Biochemist: The target is an archaeal NYN domain-containing protein.

Target sequence: MGHIVTTGPTPSYRPVMIFIDGGYLRAEVKKVFGHDDINFASLALSLNGFILERLIHPELIRVYWYDAIVEPRDPKYDEQEEYFKYIRNNSNYEVKLGRLIKTKGNKPRQKGVDVLLAIDMITKAFLNHYEIALLLGGDDDYVDLIKSIKDLTGKRVYGAYFQDSVSERLVESFDRRLVLSEDVLKTFINYIESK

Starting minibinder: MSLFEILKRILAVFLPFILDEEEVEFFLKKLEKAGSGDSDDDLDLFFDDFLEELGDYFDDEELEKFRDLFEILKRKYRRR

Backbone model:
Amino acid sequence: MGHIVTTGPTPSYRPVMIFIDGGYLRAEVKKVFGHDDINFASLALSLNGFILERLIHPELIRVYWYDAIVEPRDPKYDEQEEYFKYIRNNSNYEVKLGRLIKTKGNKPRQKGVDVLLAIDMITKAFLNHYEIALLLGGDDDYVDLIKSIKDLTGKRVYGAYFQDSVSERLVESFDRRLVLSEDVLKTFINYIESK
Amino acid sequence: MSLFEILKRILAVFLPFILDEEEVEFFLKKLEKAGSGDSDDDLDLFFDDFLEELGDYFDDEELEKFRDLFEILKRKYRRR
Repeated sequence: MGHIVTTGPTPSYRPVMIFIDGGYLRAEVKKVFGHDDINFASLALSLNGFILERLIHPELIRVYWYDAIVEPRDPKYDEQEEYFKYIRNNSNYEVKLGRLIKTKGNKPRQKGVDVLLAIDMITKAFLNHYEIALLLGGDDDYVDLIKSIKDLTGKRVYGAYFQDSVSERLVESFDRRLVLSEDVLKTFINYIESK
Repeated sequence: MSLFEILKRILAVFLPFILDEEEVEFFLKKLEKAGSGDSDDDLDLFFDDFLEELGDYFDDEELEKFRDLFEILKRKYRRR
């Protein structure tokens, strides 16, 4: 029975934040399974587990879910609000919802949820809230964001995406890559009985 | 790296999400002019004007995210 003398390096726990393009994930899951019934606790575990490395152990700080919601007057508002409330009830989740696009004069402006994701991701990099970020998304519009975070802050940026629905430039910008194959999806998509 | 240079790189990421090509060019030219002086004071004025323009697209809570980012950049990159 004695104490154990450890040799070699101790694993390092690194703060991780996960940024999810909610619309992208829901749409692509629905294409594969015919539904988007996601177990959000399992999703967080699967993505954080992917980040594990030999000498780097991820400490999941938060999962940010970015999505759009209809106006309160829309008949679907209450259903959507209940859905997002359900996401928020999971440990470590925060939900960020895009707002109405206002126009100035006669020029429409599209305000996408990707702006909210982008500003959180780069701001938190400068604040040192994470050392590793994982982006679940596929849009080419994220390429310059990822490159800027890596170049300006030195943070690691990993990606998770659907192989048939992702910008090749975006894939190339990630430090590490997780393809959301059917086997991976089965770790967090709820089973629905046929018949 | 100067505050002007970091602002230029950061806004180049965000402006295309919000504005069309013509408007992006307009704001980047305003930024170039604001960054040509001997001090960073004109960059403060530029950013205040930029936030006012963004008020047509974002609510107060969202605009505070841009303000927080700018304050972080100022602390790290402002000339002494």

Structural biologist: All structures and binding outcomes here are predictions, with no measurements behind them.

Biochemist: In the first trial, how does Y57A+I72R look for binding?

Structural biologist: Very poor; predicted binding deteriorates sharply, so the starting design remains the parent. Binder Y57, in helix 3, hydrogen-bonds to target R109 and lies against it, and alanine does neither. In helix 4, R72 keeps target L127 but loses F126. Either loss could matter.

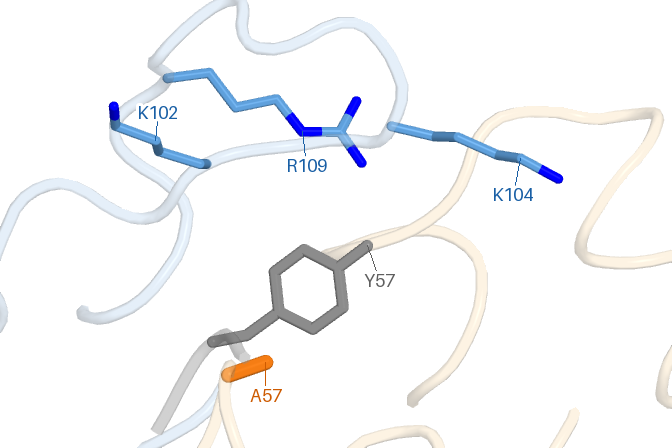
Y57A, with the old side chain gray, the new one orange, and target K102, K104 and R109 blue. Each close-up shows one of several predicted models, with close polar atoms joined by dashes; the text counts only contacts that most of the models share.

Biochemist: What happens to binding when the binder carries F66L+K76D?

Structural biologist: It probably deteriorates, and we keep the parent. Both edits are in helix 4. F66 spans target V115 and I119, whereas leucine reaches only I119. K76 rests against target F126, which the shorter aspartate hardly reaches. Both changes seem to thin the hydrophobic packing.

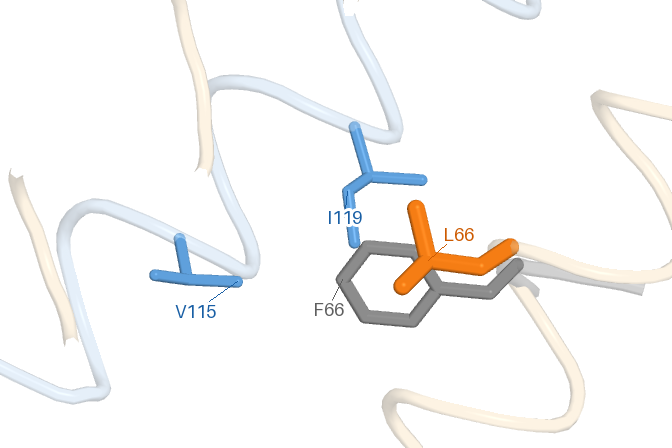
F66L beside target V115 and I119.

Biochemist: If we make E62L, do we lose affinity?

Structural biologist: No, we gain predicted affinity, and this becomes the parent. The helix 4 glutamate touches target L116, while leucine covers V115 too. A nonpolar side chain presumably suits that greasy patch better than a charge.

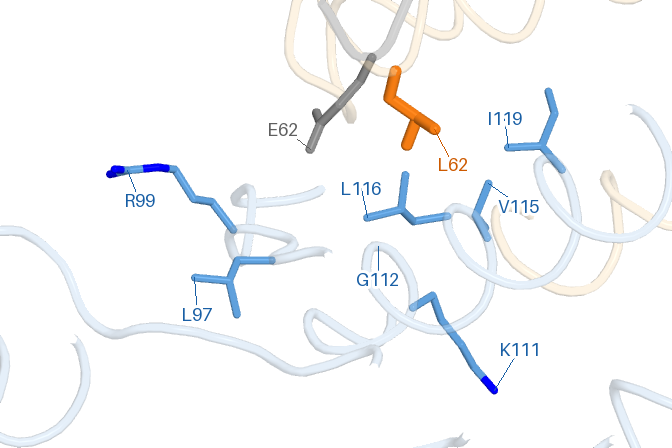
E62L with target residues including V115, L116 and I119.

Biochemist: How does L19S+F66H look for binding?

Structural biologist: Poor; modelled binding deteriorates, so neither edit stays. Loop residue L19 only grazes target K107, and serine makes no lasting contact. H66 holds target I119 but lets go of V115, as leucine does. I suspect the more polar ring, though the pair doesn't isolate it.

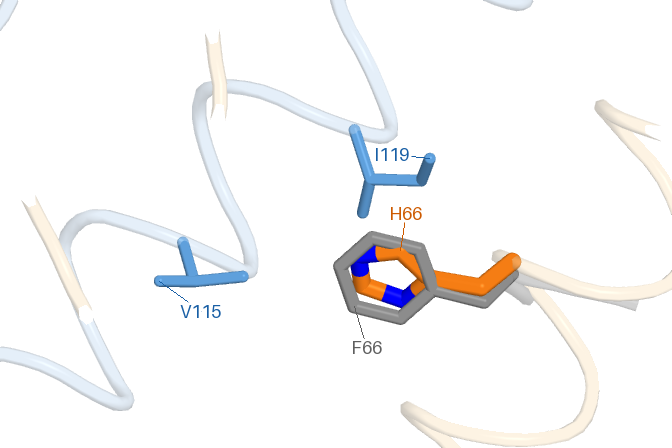
F66H beside target V115 and I119.

Biochemist: What happens to binding with V13A+F14L?

Structural biologist: It probably improves, giving a new parent. In helix 1, A13 touches target D144 where valine touches L145. L14 keeps target A118, I119 and I122 but gives up V115, which binder I18 picks up. Smaller side chains may let the helix settle better, but I can't credit either alone.

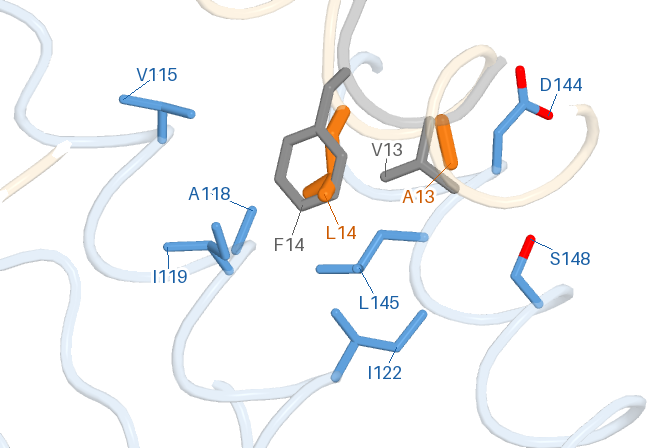
V13A+F14L with target residues including A118, I119, I122, D144 and L145.

Biochemist: If we make D20E+F66H, do we lose affinity?

Structural biologist: Yes, predicted affinity falls steeply, and the parent stands. Loop residue D20 barely reaches target R109, while glutamate leans on P108. Either ring at binder position 66 meets target I119, and binder F58 loses target I101. Histidine is again suspect, but these contacts don't explain so large a fall.

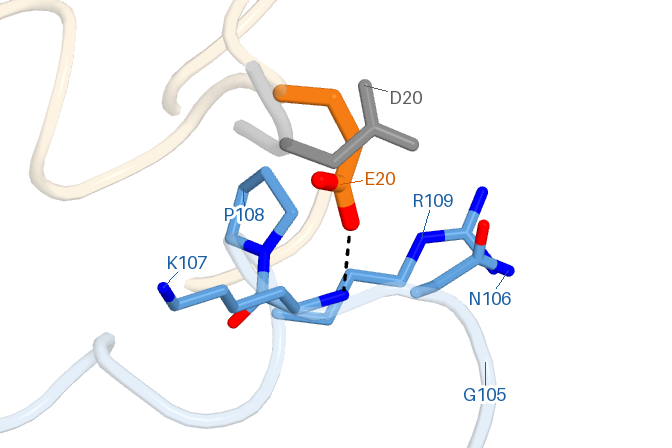
D20E near target K107, P108 and R109.

Biochemist: How does R9H+F17V look?

Structural biologist: Poor; computed binding deteriorates, so both helix 1 edits are dropped. H9 gains a hydrogen bond to target S148 but forfeits arginine's salt bridge to D151. V17 keeps target D114, V115 and D141, yet misses A118 and Y142, which phenylalanine reaches. Lost charge or lost bulk could be responsible.

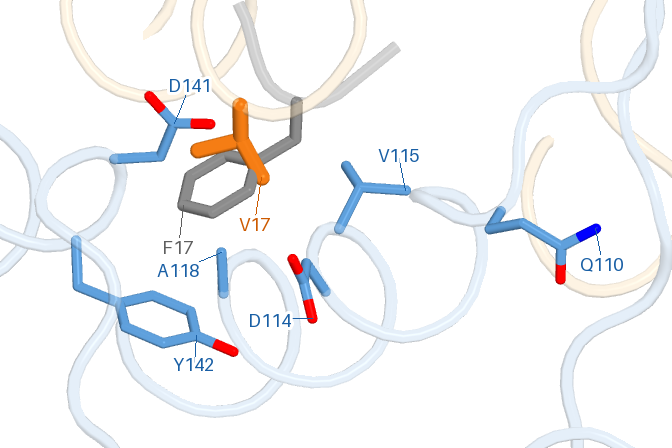
F17V with target D114, V115, A118, D141 and Y142.

Biochemist: What happens when the binder carries R9K+F58Y?

Structural biologist: Binding probably stays level, and the parent is unchanged. K9 preserves the salt bridge to target D151 and the contact with L152. At loop position 58, either ring sits against target I101. Both swaps conserve the local chemistry.

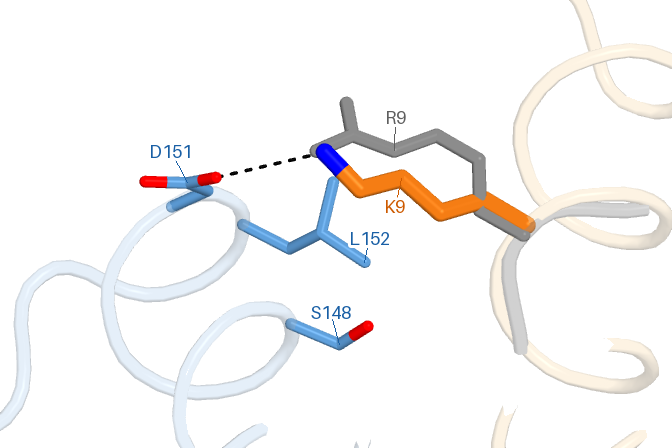
R9K beside target S148, D151 and L152.

Biochemist: If we make P16I, do we lose affinity?

Structural biologist: No, predicted affinity is kept, though the edit isn't adopted. The helix 1 proline has no persistent target contact, while isoleucine reaches target D141. A hydrocarbon against a charged residue may offer little.

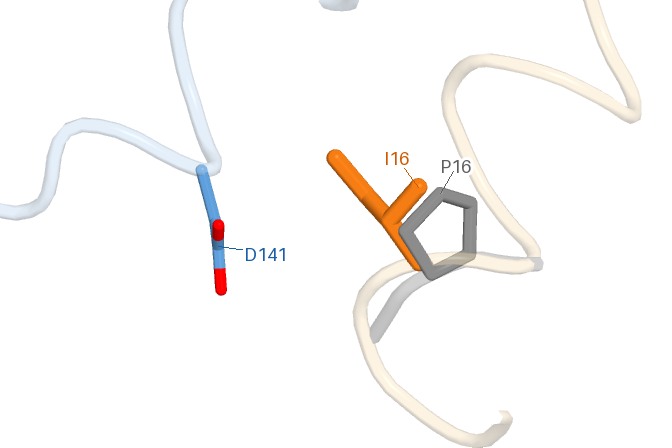
P16I beside target D141.

Biochemist: How does D56P look for binding?

Structural biologist: Unremarkable, with modelled binding unchanged, so the parent stays. This helix 3 aspartate's salt bridge to target K104 is already gone after V13A+F14L, and proline doesn't engage the target either.

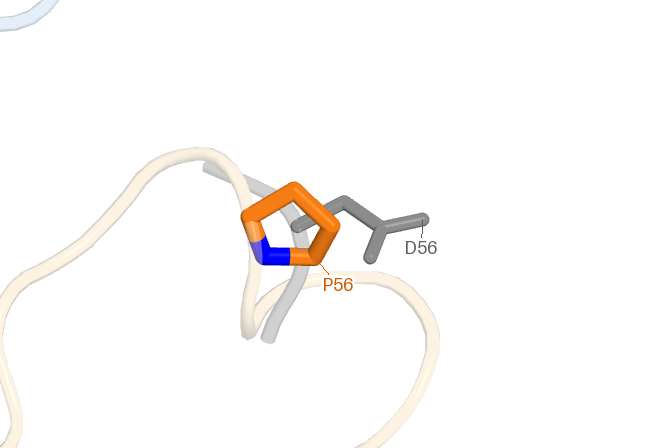
D56P, with no target residue near enough to draw.

Biochemist: What happens to binding with R9F+L69S?

Structural biologist: It probably deteriorates a great deal, so we discard the pair. F9 still touches target L152 but cannot form the salt bridge with D151. In helix 4, L69 nestles against target I119 and T123, which the small, polar serine only skims. Losing a charge pair and hydrophobic packing together plausibly accounts for it.

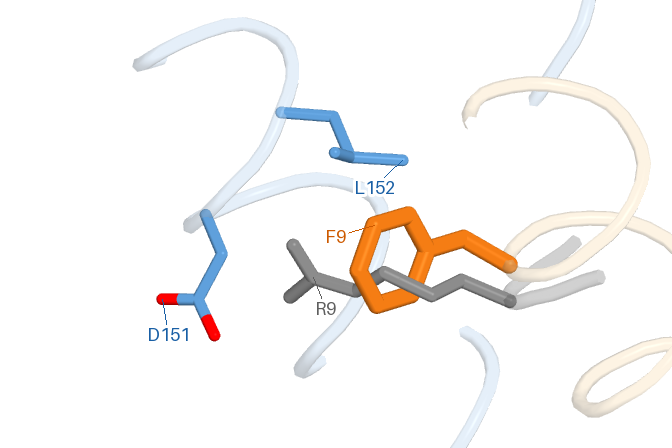
R9F beside target D151 and L152.

Biochemist: If we make K8R, do we lose affinity?

Structural biologist: No, affinity is expected to hold, and we stay with the parent. This helix 1 position keeps its positive charge, and neither side chain makes a stable target contact.

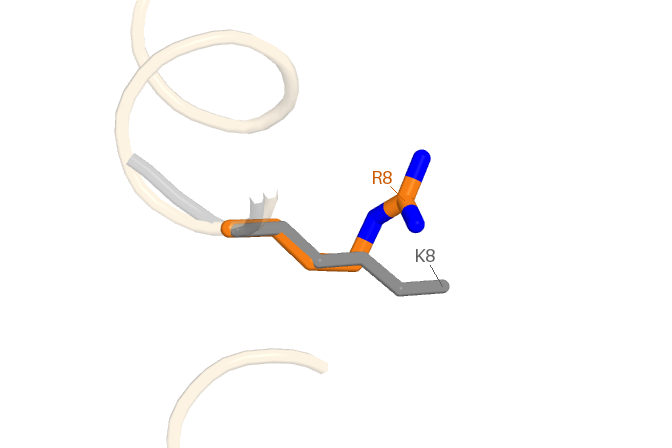
K8R, with no target residue close enough to show.

Biochemist: How does I6V+F58I look for binding?

Structural biologist: Promising: predicted binding improves, and this becomes the parent. V6, in helix 1, retains target L152, while I58, in the loop, gives up the ring's contact with target I101. Meanwhile binder R9 leaves target L152, hydrogen-bonds to S148 and adds packing against D151. That adjustment may help, but the edited residues' own contacts don't explain the gain.

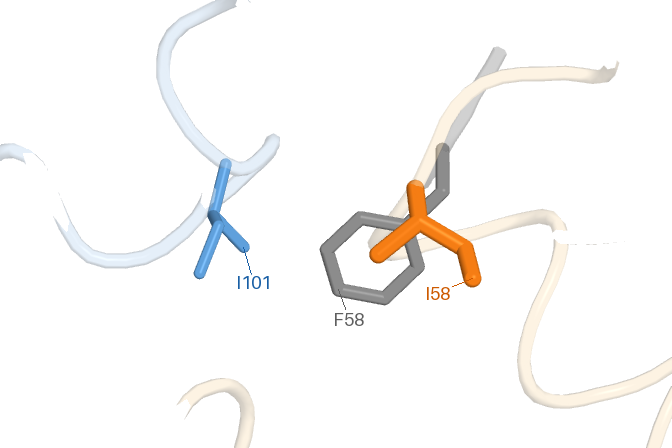
F58I near target I101.

Biochemist: What happens when the binder carries A13K+E61N?

Structural biologist: Binding probably deteriorates, so neither is kept. K13 touches target L145 as well as D144, but binder R9 loses its hydrogen bond to target S148, and binder V6 loses target L152. Position 61, in helix 4, just brushes target L116 either way. The long lysine may unsettle helix 1.

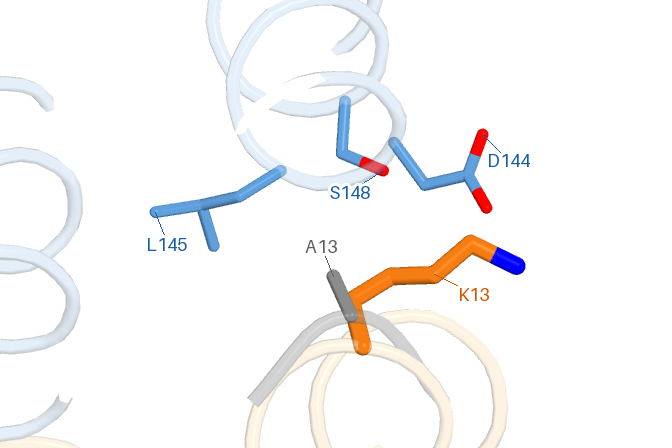
A13K beside target D144, L145 and S148.

Biochemist: If we make I10V+D56P, do we lose affinity?

Structural biologist: No, computed affinity is about the same, and the parent remains. In helix 1, the shorter V10 keeps target I122 and F126 but loses L152. Proline removes binder D56's glancing contact with target K102. Both contacts appear dispensable.

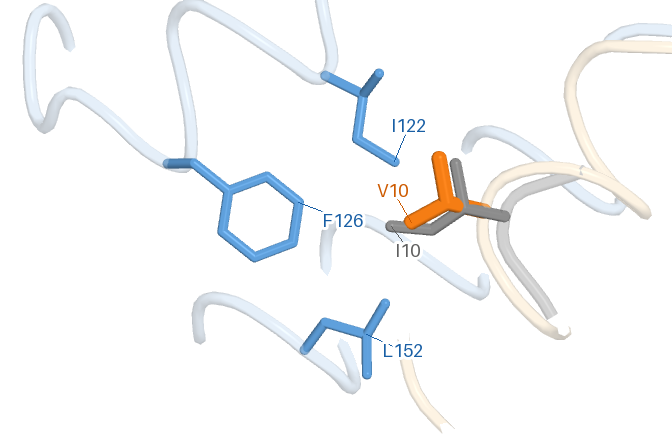
I10V beside target I122, F126 and L152.

Biochemist: Which design comes out best overall?

Structural biologist: The one carrying I6V+V13A+F14L+F58I+E62L. It is predicted to bind far better than the start, and its interface is modelled with confidence.

Its sequence is: MSLFEVLKRILAALLPFILDEEEVEFFLKKLEKAGSGDSDDDLDLFFDDFLEELGDYIDDELLEKFRDLFEILKRKYRRR

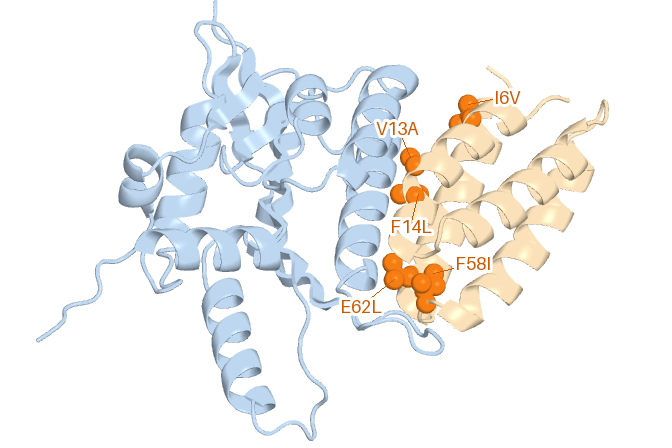
The final complex, with the target pale blue, the binder pale orange, and side chains that differ from the start as orange spheres.

Biochemist: So what does this target want from a binder?

Structural biologist: The predictions favor a largely hydrophobic face built from binder helices 1 and 4. On helix 1, I10, L14 and I18 cover target residues including V115, A118, I119 and I122, while the broad ring of binder F17 reaches target Y142. On helix 4, L62, F66 and L69 cover target V115, L116, I119 and T123, and binder L73, K76 and Y77 gather around target F126.

The clearest preference is leucine over glutamate at binder position 62, since that edit is tested alone. Paired edits suggest a long, positive side chain at 9 to meet target D151, a small one at 13 alongside leucine at 14, and valine at 6 together with isoleucine at 58.

With the same caution about pairs, the predictions argue against removing the charge at binder position 9, putting lysine at 13, shrinking F17 or L69, replacing F66 with leucine or histidine, or making Y57A+I72R. Single edits where the binder has no lasting contact, at 8, 16 and 56, bring no predicted gain.